# An antibody Fv against a bacterial DUF4160 protein

The starting design was an antibody Fv that sat across a strand, the loop following it and a helical face of a bacterial DUF4160 domain-containing protein. All structures and outcomes described here came from computation, not from experiment.

Target sequence: MPTAIKLGSYRFHFYSDEGNEPPHIHVETPDGECKFWLDPIRLARNKGVSPQNIRQIERIIFEYRDFLEDKFHEYFSHEK

Starting design: VH: EVQLVESGPGLVKPSETLSLTCTVSRFEKIFYADTWIRQPPGKGLEWIGGIQPLAPPSYSSWAKSRVTISVDTSKNQFSLKLSSVTAADTAVYYCARNDGEDPEVIFALSLWGQGTLVTVSS VL: DIQMTQSPSSLSASVGDRVTITCQSIKSIGDDDLGWYQQKPGKAPKLLIYEAKKLASGVPSRFSGSGSGTDFTLTISSLQPEDFATYYCAGYEFKLNKRTFGQGTKVEIK

Predicted complex (target, then binder):
Amino acid sequence: MPTAIKLGSYRFHFYSDEGNEPPHIHVETPDGECKFWLDPIRLARNKGVSPQNIRQIERIIFEYRDFLEDKFHEYFSHEK
Amino acid sequence: EVQLVESGPGLVKPSETLSLTCTVSRFEKIFYADTWIRQPPGKGLEWIGGIQPLAPPSYSSWAKSRVTISVDTSKNQFSLKLSSVTAADTAVYYCARNDGEDPEVIFALSLWGQGTLVTVSS
Amino acid sequence: DIQMTQSPSSLSASVGDRVTITCQSIKSIGDDDLGWYQQKPGKAPKLLIYEAKKLASGVPSRFSGSGSGTDFTLTISSLQPEDFATYYCAGYEFKLNKRTFGQGTKVEIK
Repeated sequence: MPTAIKLGSYRFHFYSDEGNEPPHIHVETPDGECKFWLDPIRLARNKGVSPQNIRQIERIIFEYRDFLEDKFHEYFSHEK
Repeated sequence: EVQLVESGPGLVKPSETLSLTCTVSRFEKIFYADTWIRQPPGKGLEWIGGIQPLAPPSYSSWAKSRVTISVDTSKNQFSLKLSSVTAADTAVYYCARNDGEDPEVIFALSLWGQGTLVTVSS
Repeated sequence: DIQMTQSPSSLSASVGDRVTITCQSIKSIGDDDLGWYQQKPGKAPKLLIYEAKKLASGVPSRFSGSGSGTDFTLTISSLQPEDFATYYCAGYEFKLNKRTFGQGTKVEIK
């Protein structure tokens, strides 16, 4: 599971078997884990992450969207 | 290259507030964790706390009630305030940071200031 | 806070000896959350190993890191006179965004 960013108590990462999906990011928190689409930015799945943490995660994703998309494509290009 | 320099008073009276500033020569890296560590004379390293972009500051359990860490990006500085000091707070204080090149290694403190001794007078 | 315990607290060895220093955490930590630092008297610490086993830039290859979970080891394969220093492990607990240093291991050259 490659990590894209560790920020505060959040770990932004990918699963290796999701390369054929649209650009996205998984986020691990102390409360649980969630998934966001990157284009457009939208919560895809939430497993136990508090509303306060979801809002903070969304702000971070908006700030680093281009970096996260680049990391998504970079990681899954190496799976060819 | 990035350089870190601690500054502040070297002598603080008991019960007062210790205040230090770390000046960073370049703030252009996008993934940094600005960190304060101290070392009492003859003793080991002790993490105080740190601050990252878009995240609240984090503190060791002993520091939480007495420490404030803040950042001023316009001055390329981050700071430490430690209230109600005693002789036990006498130490060399270091600021440290990752180099910012790889977001996966943000917890690897590759850059350190030279340290500044703060003595709490008895 | 995670407690990190180093062993031994101090040791003496001859130039050329193989030296091992261990670091143990109460709770399992990820390999990418463990680092090793060297500190010489009067100097700031220097990063040696990050992510449990990756060598920092400019660090000689006689230094290596190993271990996982709760038990980690720093090895110096052939001790040199310039390796006289105190060594610290440091763990990072990402869920709490907290860092903890071990108490240190002083290495003295005979």

Residues are numbered sequentially along each chain, not by an antibody scheme. Heavy-chain Phe31 lay against target Ile5, Tyr64 and Phe67, while heavy-chain Gln52 hydrogen-bonded to the backbone of target Lys6 and Gly8. Light-chain Asp32 and Asp33 formed salt bridges with that same lysine.

## Around the target's Lys6 strand

The first candidate was heavy-chain Pro103Gly/Glu104Ile in CDR-H3, where the proline had rested on target Phe67 and the glutamate on Thr3. Predicted affinity increased, and this became the working design. Gly103 only grazed the target, and Ile104 kept the Thr3 contact. A more flexible loop or a more hydrophobic side chain may have helped, but neither mutation was tested alone.

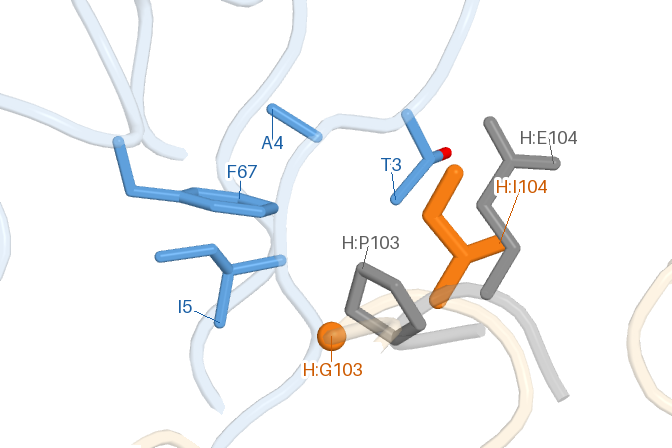
Heavy-chain Pro103Gly/Glu104Ile, with old side chains in gray, new in orange, and target Thr3, Ala4, Ile5 and Phe67 in blue. The close-ups each come from a single predicted structure, whose polar contacts are dashed; the discussion ignores those that don't recur across predictions.

Light-chain Asp31Phe replaced a CDR-L1 residue with no steady target contact. Predicted affinity fell sharply, and the complex could not be modelled with confidence. The loop's negative charge may have mattered near target Lys6 and Arg11.

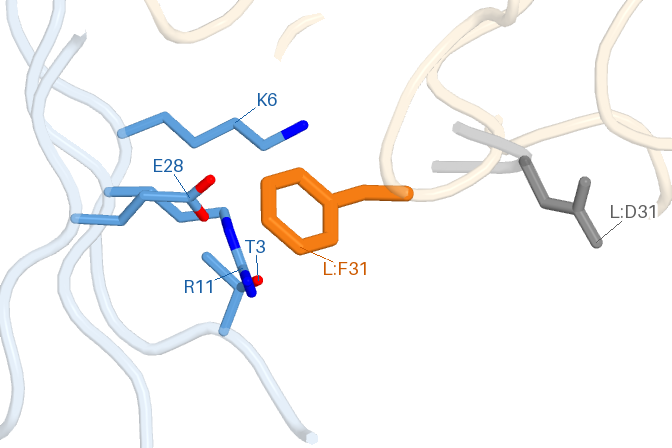
Light-chain Asp31Phe, laid onto the earlier pose, with target Thr3, Lys6, Arg11 and Glu28.

Light-chain Asp32Glu lengthened a side chain that formed a salt bridge with target Lys6. It came out far behind in the prediction, with no reliable placement on the target. Since the charge was conserved, the reach of the carboxylate or the shape of the loop probably mattered.

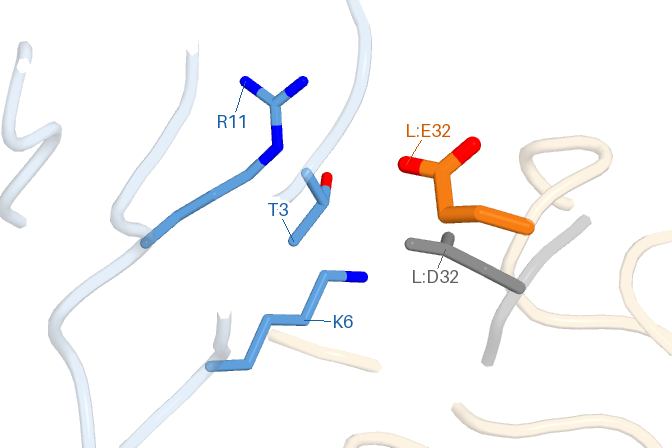
Light-chain Asp32Glu near target Thr3, Lys6 and Arg11.

## The helical face

Heavy-chain Leu54Ile altered a CDR-H2 residue that touched target Ile60 and Glu63 and hydrogen-bonded through its backbone to Gln56. Predicted affinity decreased. Isoleucine kept these contacts and even added target Tyr64, so the cost may have come from branching close to the backbone.

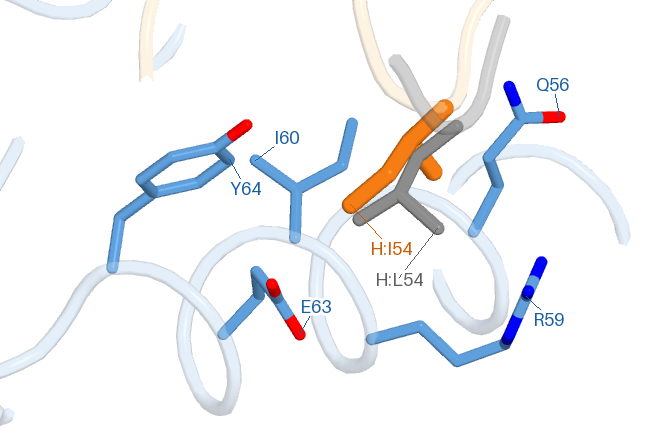
Heavy-chain Leu54Ile with target Gln56, Ile60, Glu63 and Tyr64.

Heavy-chain Ile30Arg changed a CDR-H1 residue whose backbone hydrogen-bonded to target Tyr64. The candidate came out ahead in the prediction and was carried forward. Arginine kept that bond, lay against Tyr64, hydrogen-bonded to the backbone of target Glu63 and formed a salt bridge with Asp66. A long, positive side chain apparently suited this acidic patch.

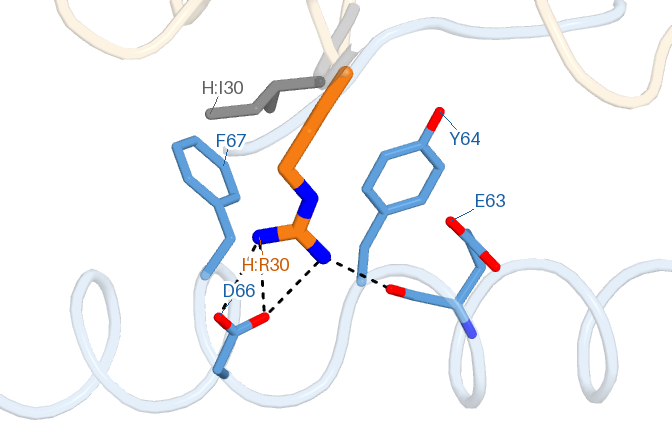
Heavy-chain Ile30Arg with target Glu63, Tyr64, Asp66 and Phe67.

## The light-chain loops

In light-chain Asp32Ser/Phe94Gln, the aspartate had bonded to target Thr3 and Lys6, and the phenylalanine had covered target Lys6, Ser9, Tyr10, Arg11 and Glu28. Predicted affinity was far lower, and the binding geometry was uncertain. Loss of the charge, the aromatic surface or both could have been responsible.

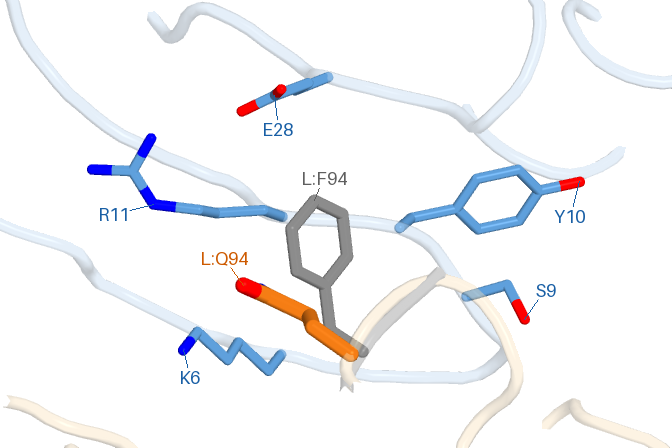
Light-chain Phe94Gln, laid onto the earlier pose, with target Lys6, Ser9, Tyr10, Arg11 and Glu28.

Light-chain Asp31Phe was next tried in the design carrying heavy-chain Arg30, where the aspartate still had no steady partner. Predicted affinity again dropped steeply, and no dependable pose emerged. The repeat suggested that a bulky, uncharged ring fitted this acidic loop poorly.

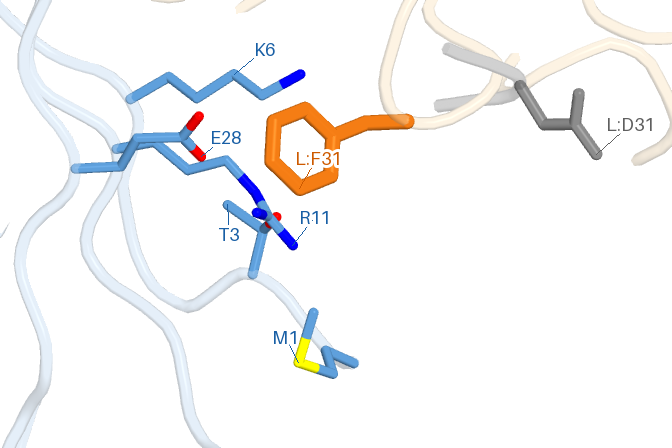
Light-chain Asp31Phe, laid onto the earlier pose, with target Met1, Thr3, Lys6, Arg11 and Glu28.

## Heavy-chain hydrophobic contacts

Heavy-chain Leu54Val shortened the side chain lying on target Ile60 and Glu63. Predicted affinity was lower. Valine kept target Gln56 and Ile60 but exchanged Glu63 for Leu7. Like isoleucine, it branches at the β-carbon, which strengthened the suspicion that this shape was unfavorable here.

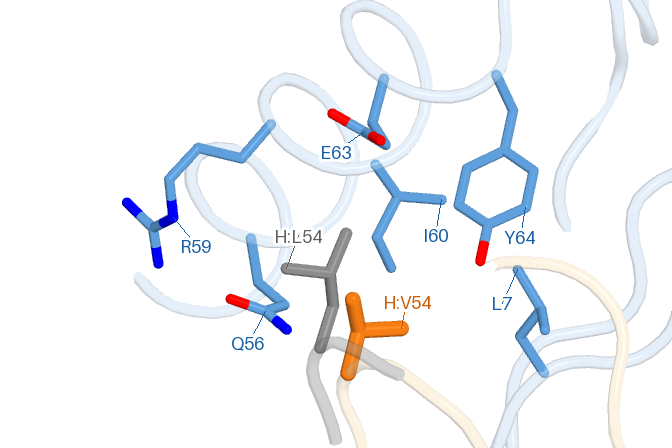
Heavy-chain Leu54Val with target Leu7, Gln56, Ile60 and Glu63.

Heavy-chain Phe31Pro removed the aromatic ring that met target Ile5, Tyr64 and Phe67. Predicted affinity was about the same, and phenylalanine stayed. Proline touched the same residues, although heavy-chain Arg30 lost its hold on target Glu63 and Tyr64. A smaller nonpolar ring seemed adequate for this patch.

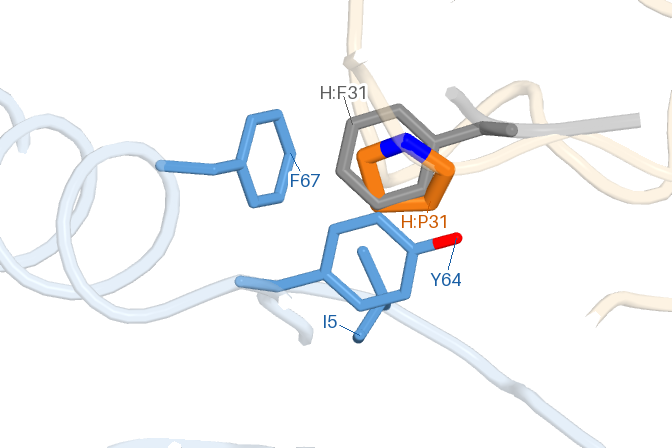
Heavy-chain Phe31Pro with target Ile5, Tyr64 and Phe67.

Heavy-chain Phe107Val trimmed a CDR-H3 side chain that leaned on target Lys6. It came out far behind in the prediction. Valine made no lasting target contact, and heavy-chain Arg30 lost interactions, including its salt bridge to target Asp66. The ring may have helped set the angle of the whole Fv.

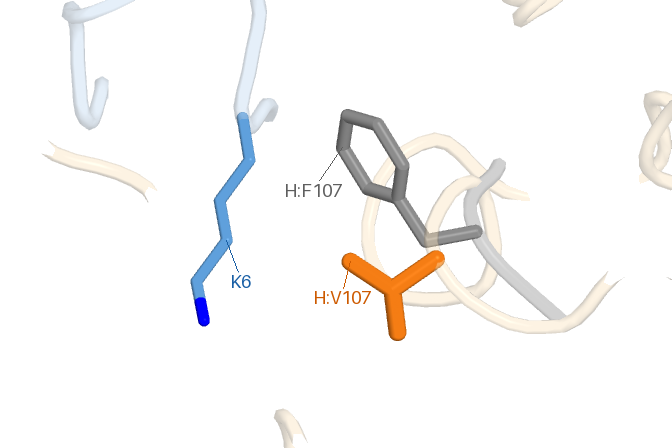
Heavy-chain Phe107Val beside target Lys6.

## From the target's Lys6 to Tyr10

Light-chain Tyr92His changed a CDR-L3 ring that also rested on target Lys6. Predicted affinity increased, and histidine joined the working design. It only brushed the lysine, while heavy-chain Arg30 gained a salt bridge with target Glu63 and heavy-chain Phe31 left target Ile5. The local contacts did not explain the gain, which may have reflected a shift in seating.

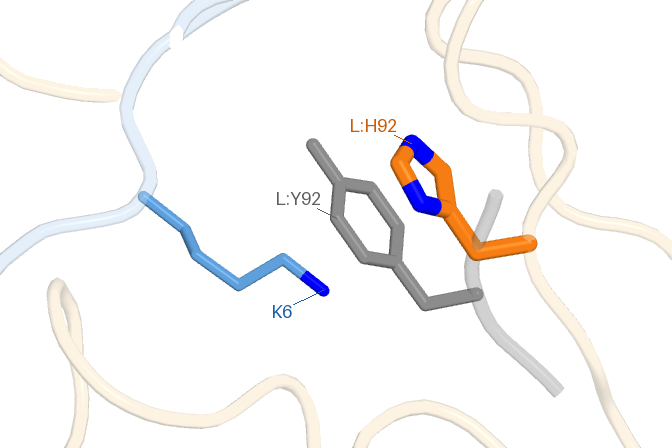
Light-chain Tyr92His beside target Lys6.

Heavy-chain Ala55Val enlarged a CDR-H2 residue that scarcely reached target Leu7 and Gly8. Predicted affinity was higher, and the mutation was kept. Valine fitted against target Leu7, Gly8 and Tyr10, probably filling space that alanine had left open. Heavy-chain Arg30 also settled against target Glu63.

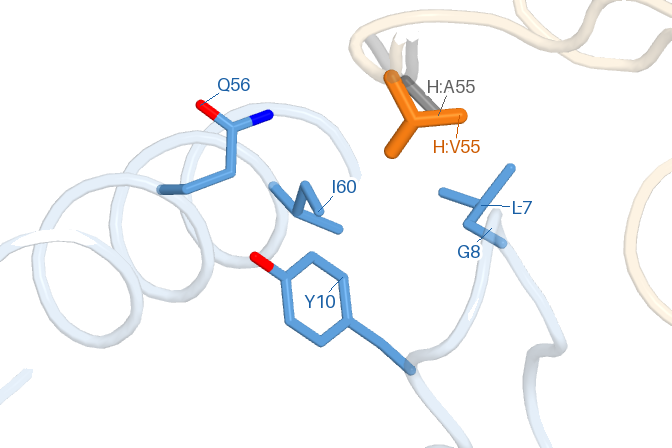
Heavy-chain Ala55Val with target Leu7, Gly8, Tyr10, Gln56 and Ile60.

## CDR-H2 and CDR-H3 along the helices

Heavy-chain Val105Tyr put a large ring where valine had touched target Phe67. Predicted affinity decreased. Tyrosine found no steady partner, and neighboring heavy-chain Ile104 lost a contact with target Leu7, suggesting that the added bulk displaced the loop.

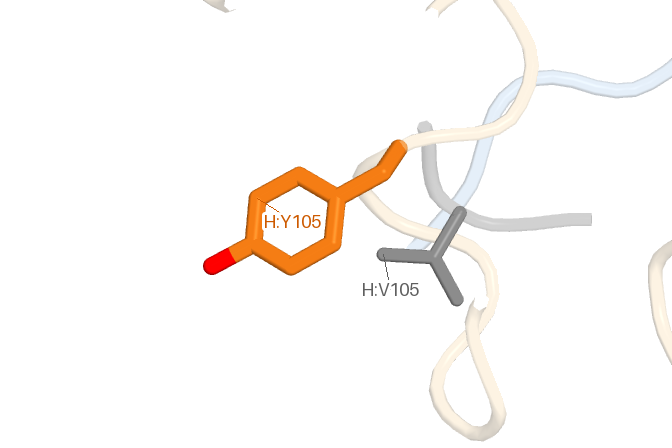
Heavy-chain Val105Tyr, with the old binder laid onto the new pose and no target residue close enough to draw.

Heavy-chain Leu54Tyr replaced the leucine on target Ile60 and Glu63 with an aromatic residue. It came out about level in the prediction and was not adopted. Tyrosine gave up Ile60 but hydrogen-bonded to Glu63 and reached target Tyr64, while heavy-chain Arg30 lost its Glu63 salt bridge. Gains and losses plausibly cancelled, and the result fitted a preference for side chains without β-branching.

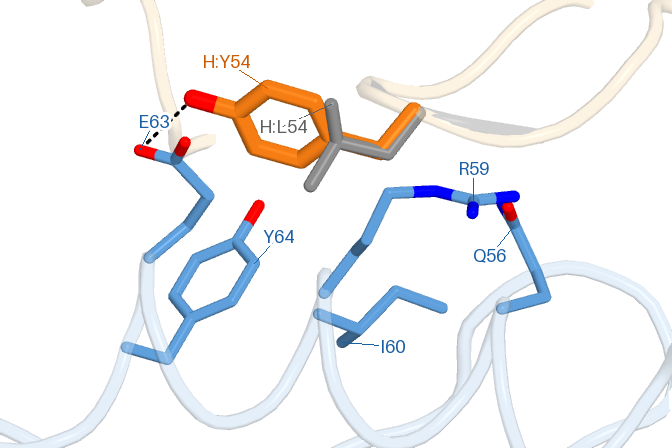
Heavy-chain Leu54Tyr with target Gln56, Ile60, Glu63 and Tyr64.

Heavy-chain Glu101Gln neutralized a residue lying against target Phe67. Predicted affinity was essentially unchanged, and glutamate remained. Glutamine made the same contact, so the charge seemed unimportant.

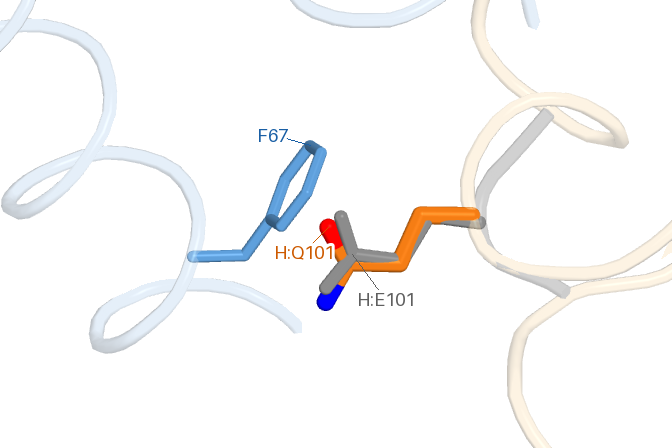
Heavy-chain Glu101Gln beside target Phe67.

Heavy-chain Pro53Met altered a residue in glancing contact with target Leu7 and Tyr64. A large decrease in predicted affinity followed. Methionine packed against both, but heavy-chain Arg30 lost its salt bridge to target Glu63 and heavy-chain Val55 left target Gly8. Proline's rigidity was probably worth more to CDR-H2 than the extra packing.

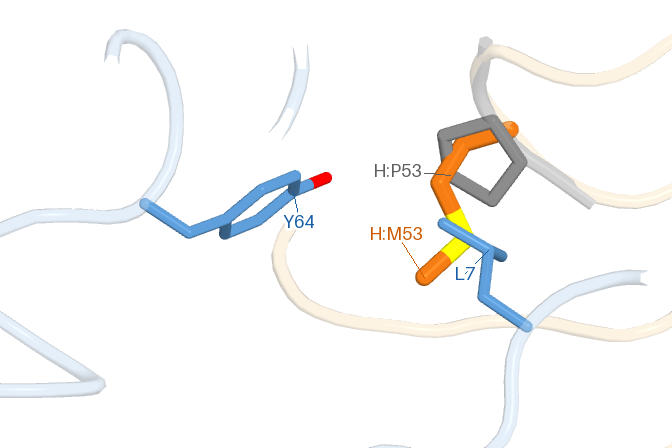
Heavy-chain Pro53Met with target Leu7 and Tyr64.

## CDR-L3 and the target's basic patch

Light-chain Glu93Asp shortened a side chain with no persistent target contact. Predicted affinity stayed about the same, and the working design kept glutamate. Aspartate also found no partner, as expected for a position outside the contact surface.

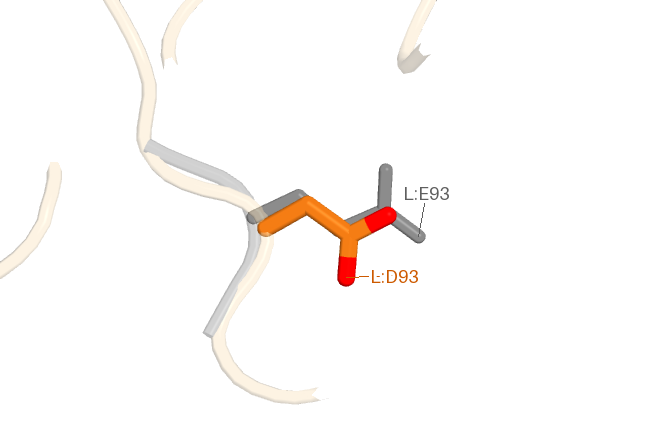
Light-chain Glu93Asp, with no target residue close enough to draw.

Light-chain Phe94Ile replaced a residue that covered target Ser9, Tyr10, Arg11 and Glu28 and hydrogen-bonded through its backbone to Ser9. The candidate came out ahead in the prediction and was retained. Isoleucine touched just target Lys6 and Arg11, but light-chain Asp31 now formed salt bridges with both and a hydrogen bond with target Thr3. The smaller side chain may have let the acidic loop approach, outweighing losses such as the contact between heavy-chain Phe107 and target Lys6.

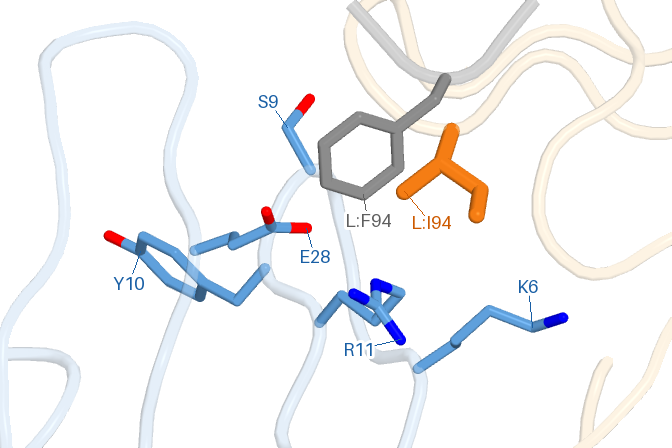
Light-chain Phe94Ile with target Lys6, Ser9, Tyr10, Arg11 and Glu28.

## The interface as a whole

The best design combined heavy-chain Ile30Arg/Ala55Val/Pro103Gly/Glu104Ile with light-chain Tyr92His/Phe94Ile. Its predicted affinity was far higher than that of the starting design, and its interface was modelled with confidence. Heavy-chain Ile104 by then lay among target Ile5, Leu7, Tyr64 and Phe67, with a backbone-to-backbone hydrogen bond to Lys6.

Final design: VH: EVQLVESGPGLVKPSETLSLTCTVSRFEKRFYADTWIRQPPGKGLEWIGGIQPLVPPSYSSWAKSRVTISVDTSKNQFSLKLSSVTAADTAVYYCARNDGEDGIVIFALSLWGQGTLVTVSS VL: DIQMTQSPSSLSASVGDRVTITCQSIKSIGDDDLGWYQQKPGKAPKLLIYEAKKLASGVPSRFSGSGSGTDFTLTISSLQPEDFATYYCAGHEIKLNKRTFGQGTKVEIK

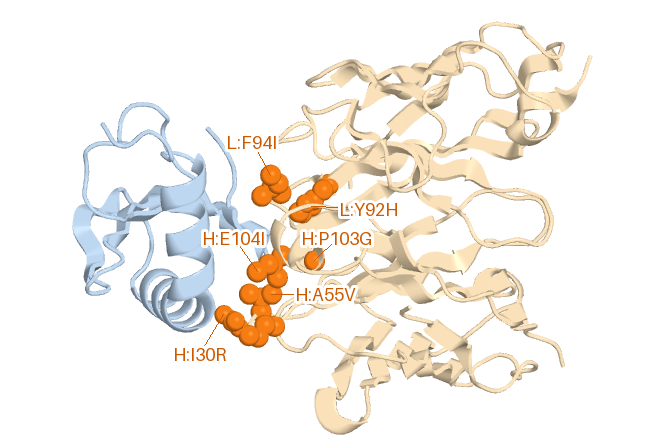
The final complex, with the target in pale blue, the binder in pale orange and the side chains that differ from the start as orange spheres.

The predictions favored a nonpolar center flanked by complementary charges. At the center, heavy-chain Phe31, Val55, Ile104 and Val105 covered the patch formed by target Ile5, Leu7, Tyr64 and Phe67, while heavy-chain Gln52 hydrogen-bonded to the target backbone. On one flank, target Glu63 and Asp66 suited arginine at heavy-chain 30, with leucine or tyrosine nearby at heavy-chain 54. On the other, target Lys6 and Arg11 suited the aspartates of CDR-L1, with histidine at light-chain 92 and isoleucine at light-chain 94 in place of larger rings.

The predictions disfavored β-branching at heavy-chain 54, a bulky ring at heavy-chain 105 and the substitutions tried at light-chain Asp31 and Asp32. They also argued for keeping heavy-chain Pro53 and Phe107, whose modest target contacts gave little warning of the cost of replacing them.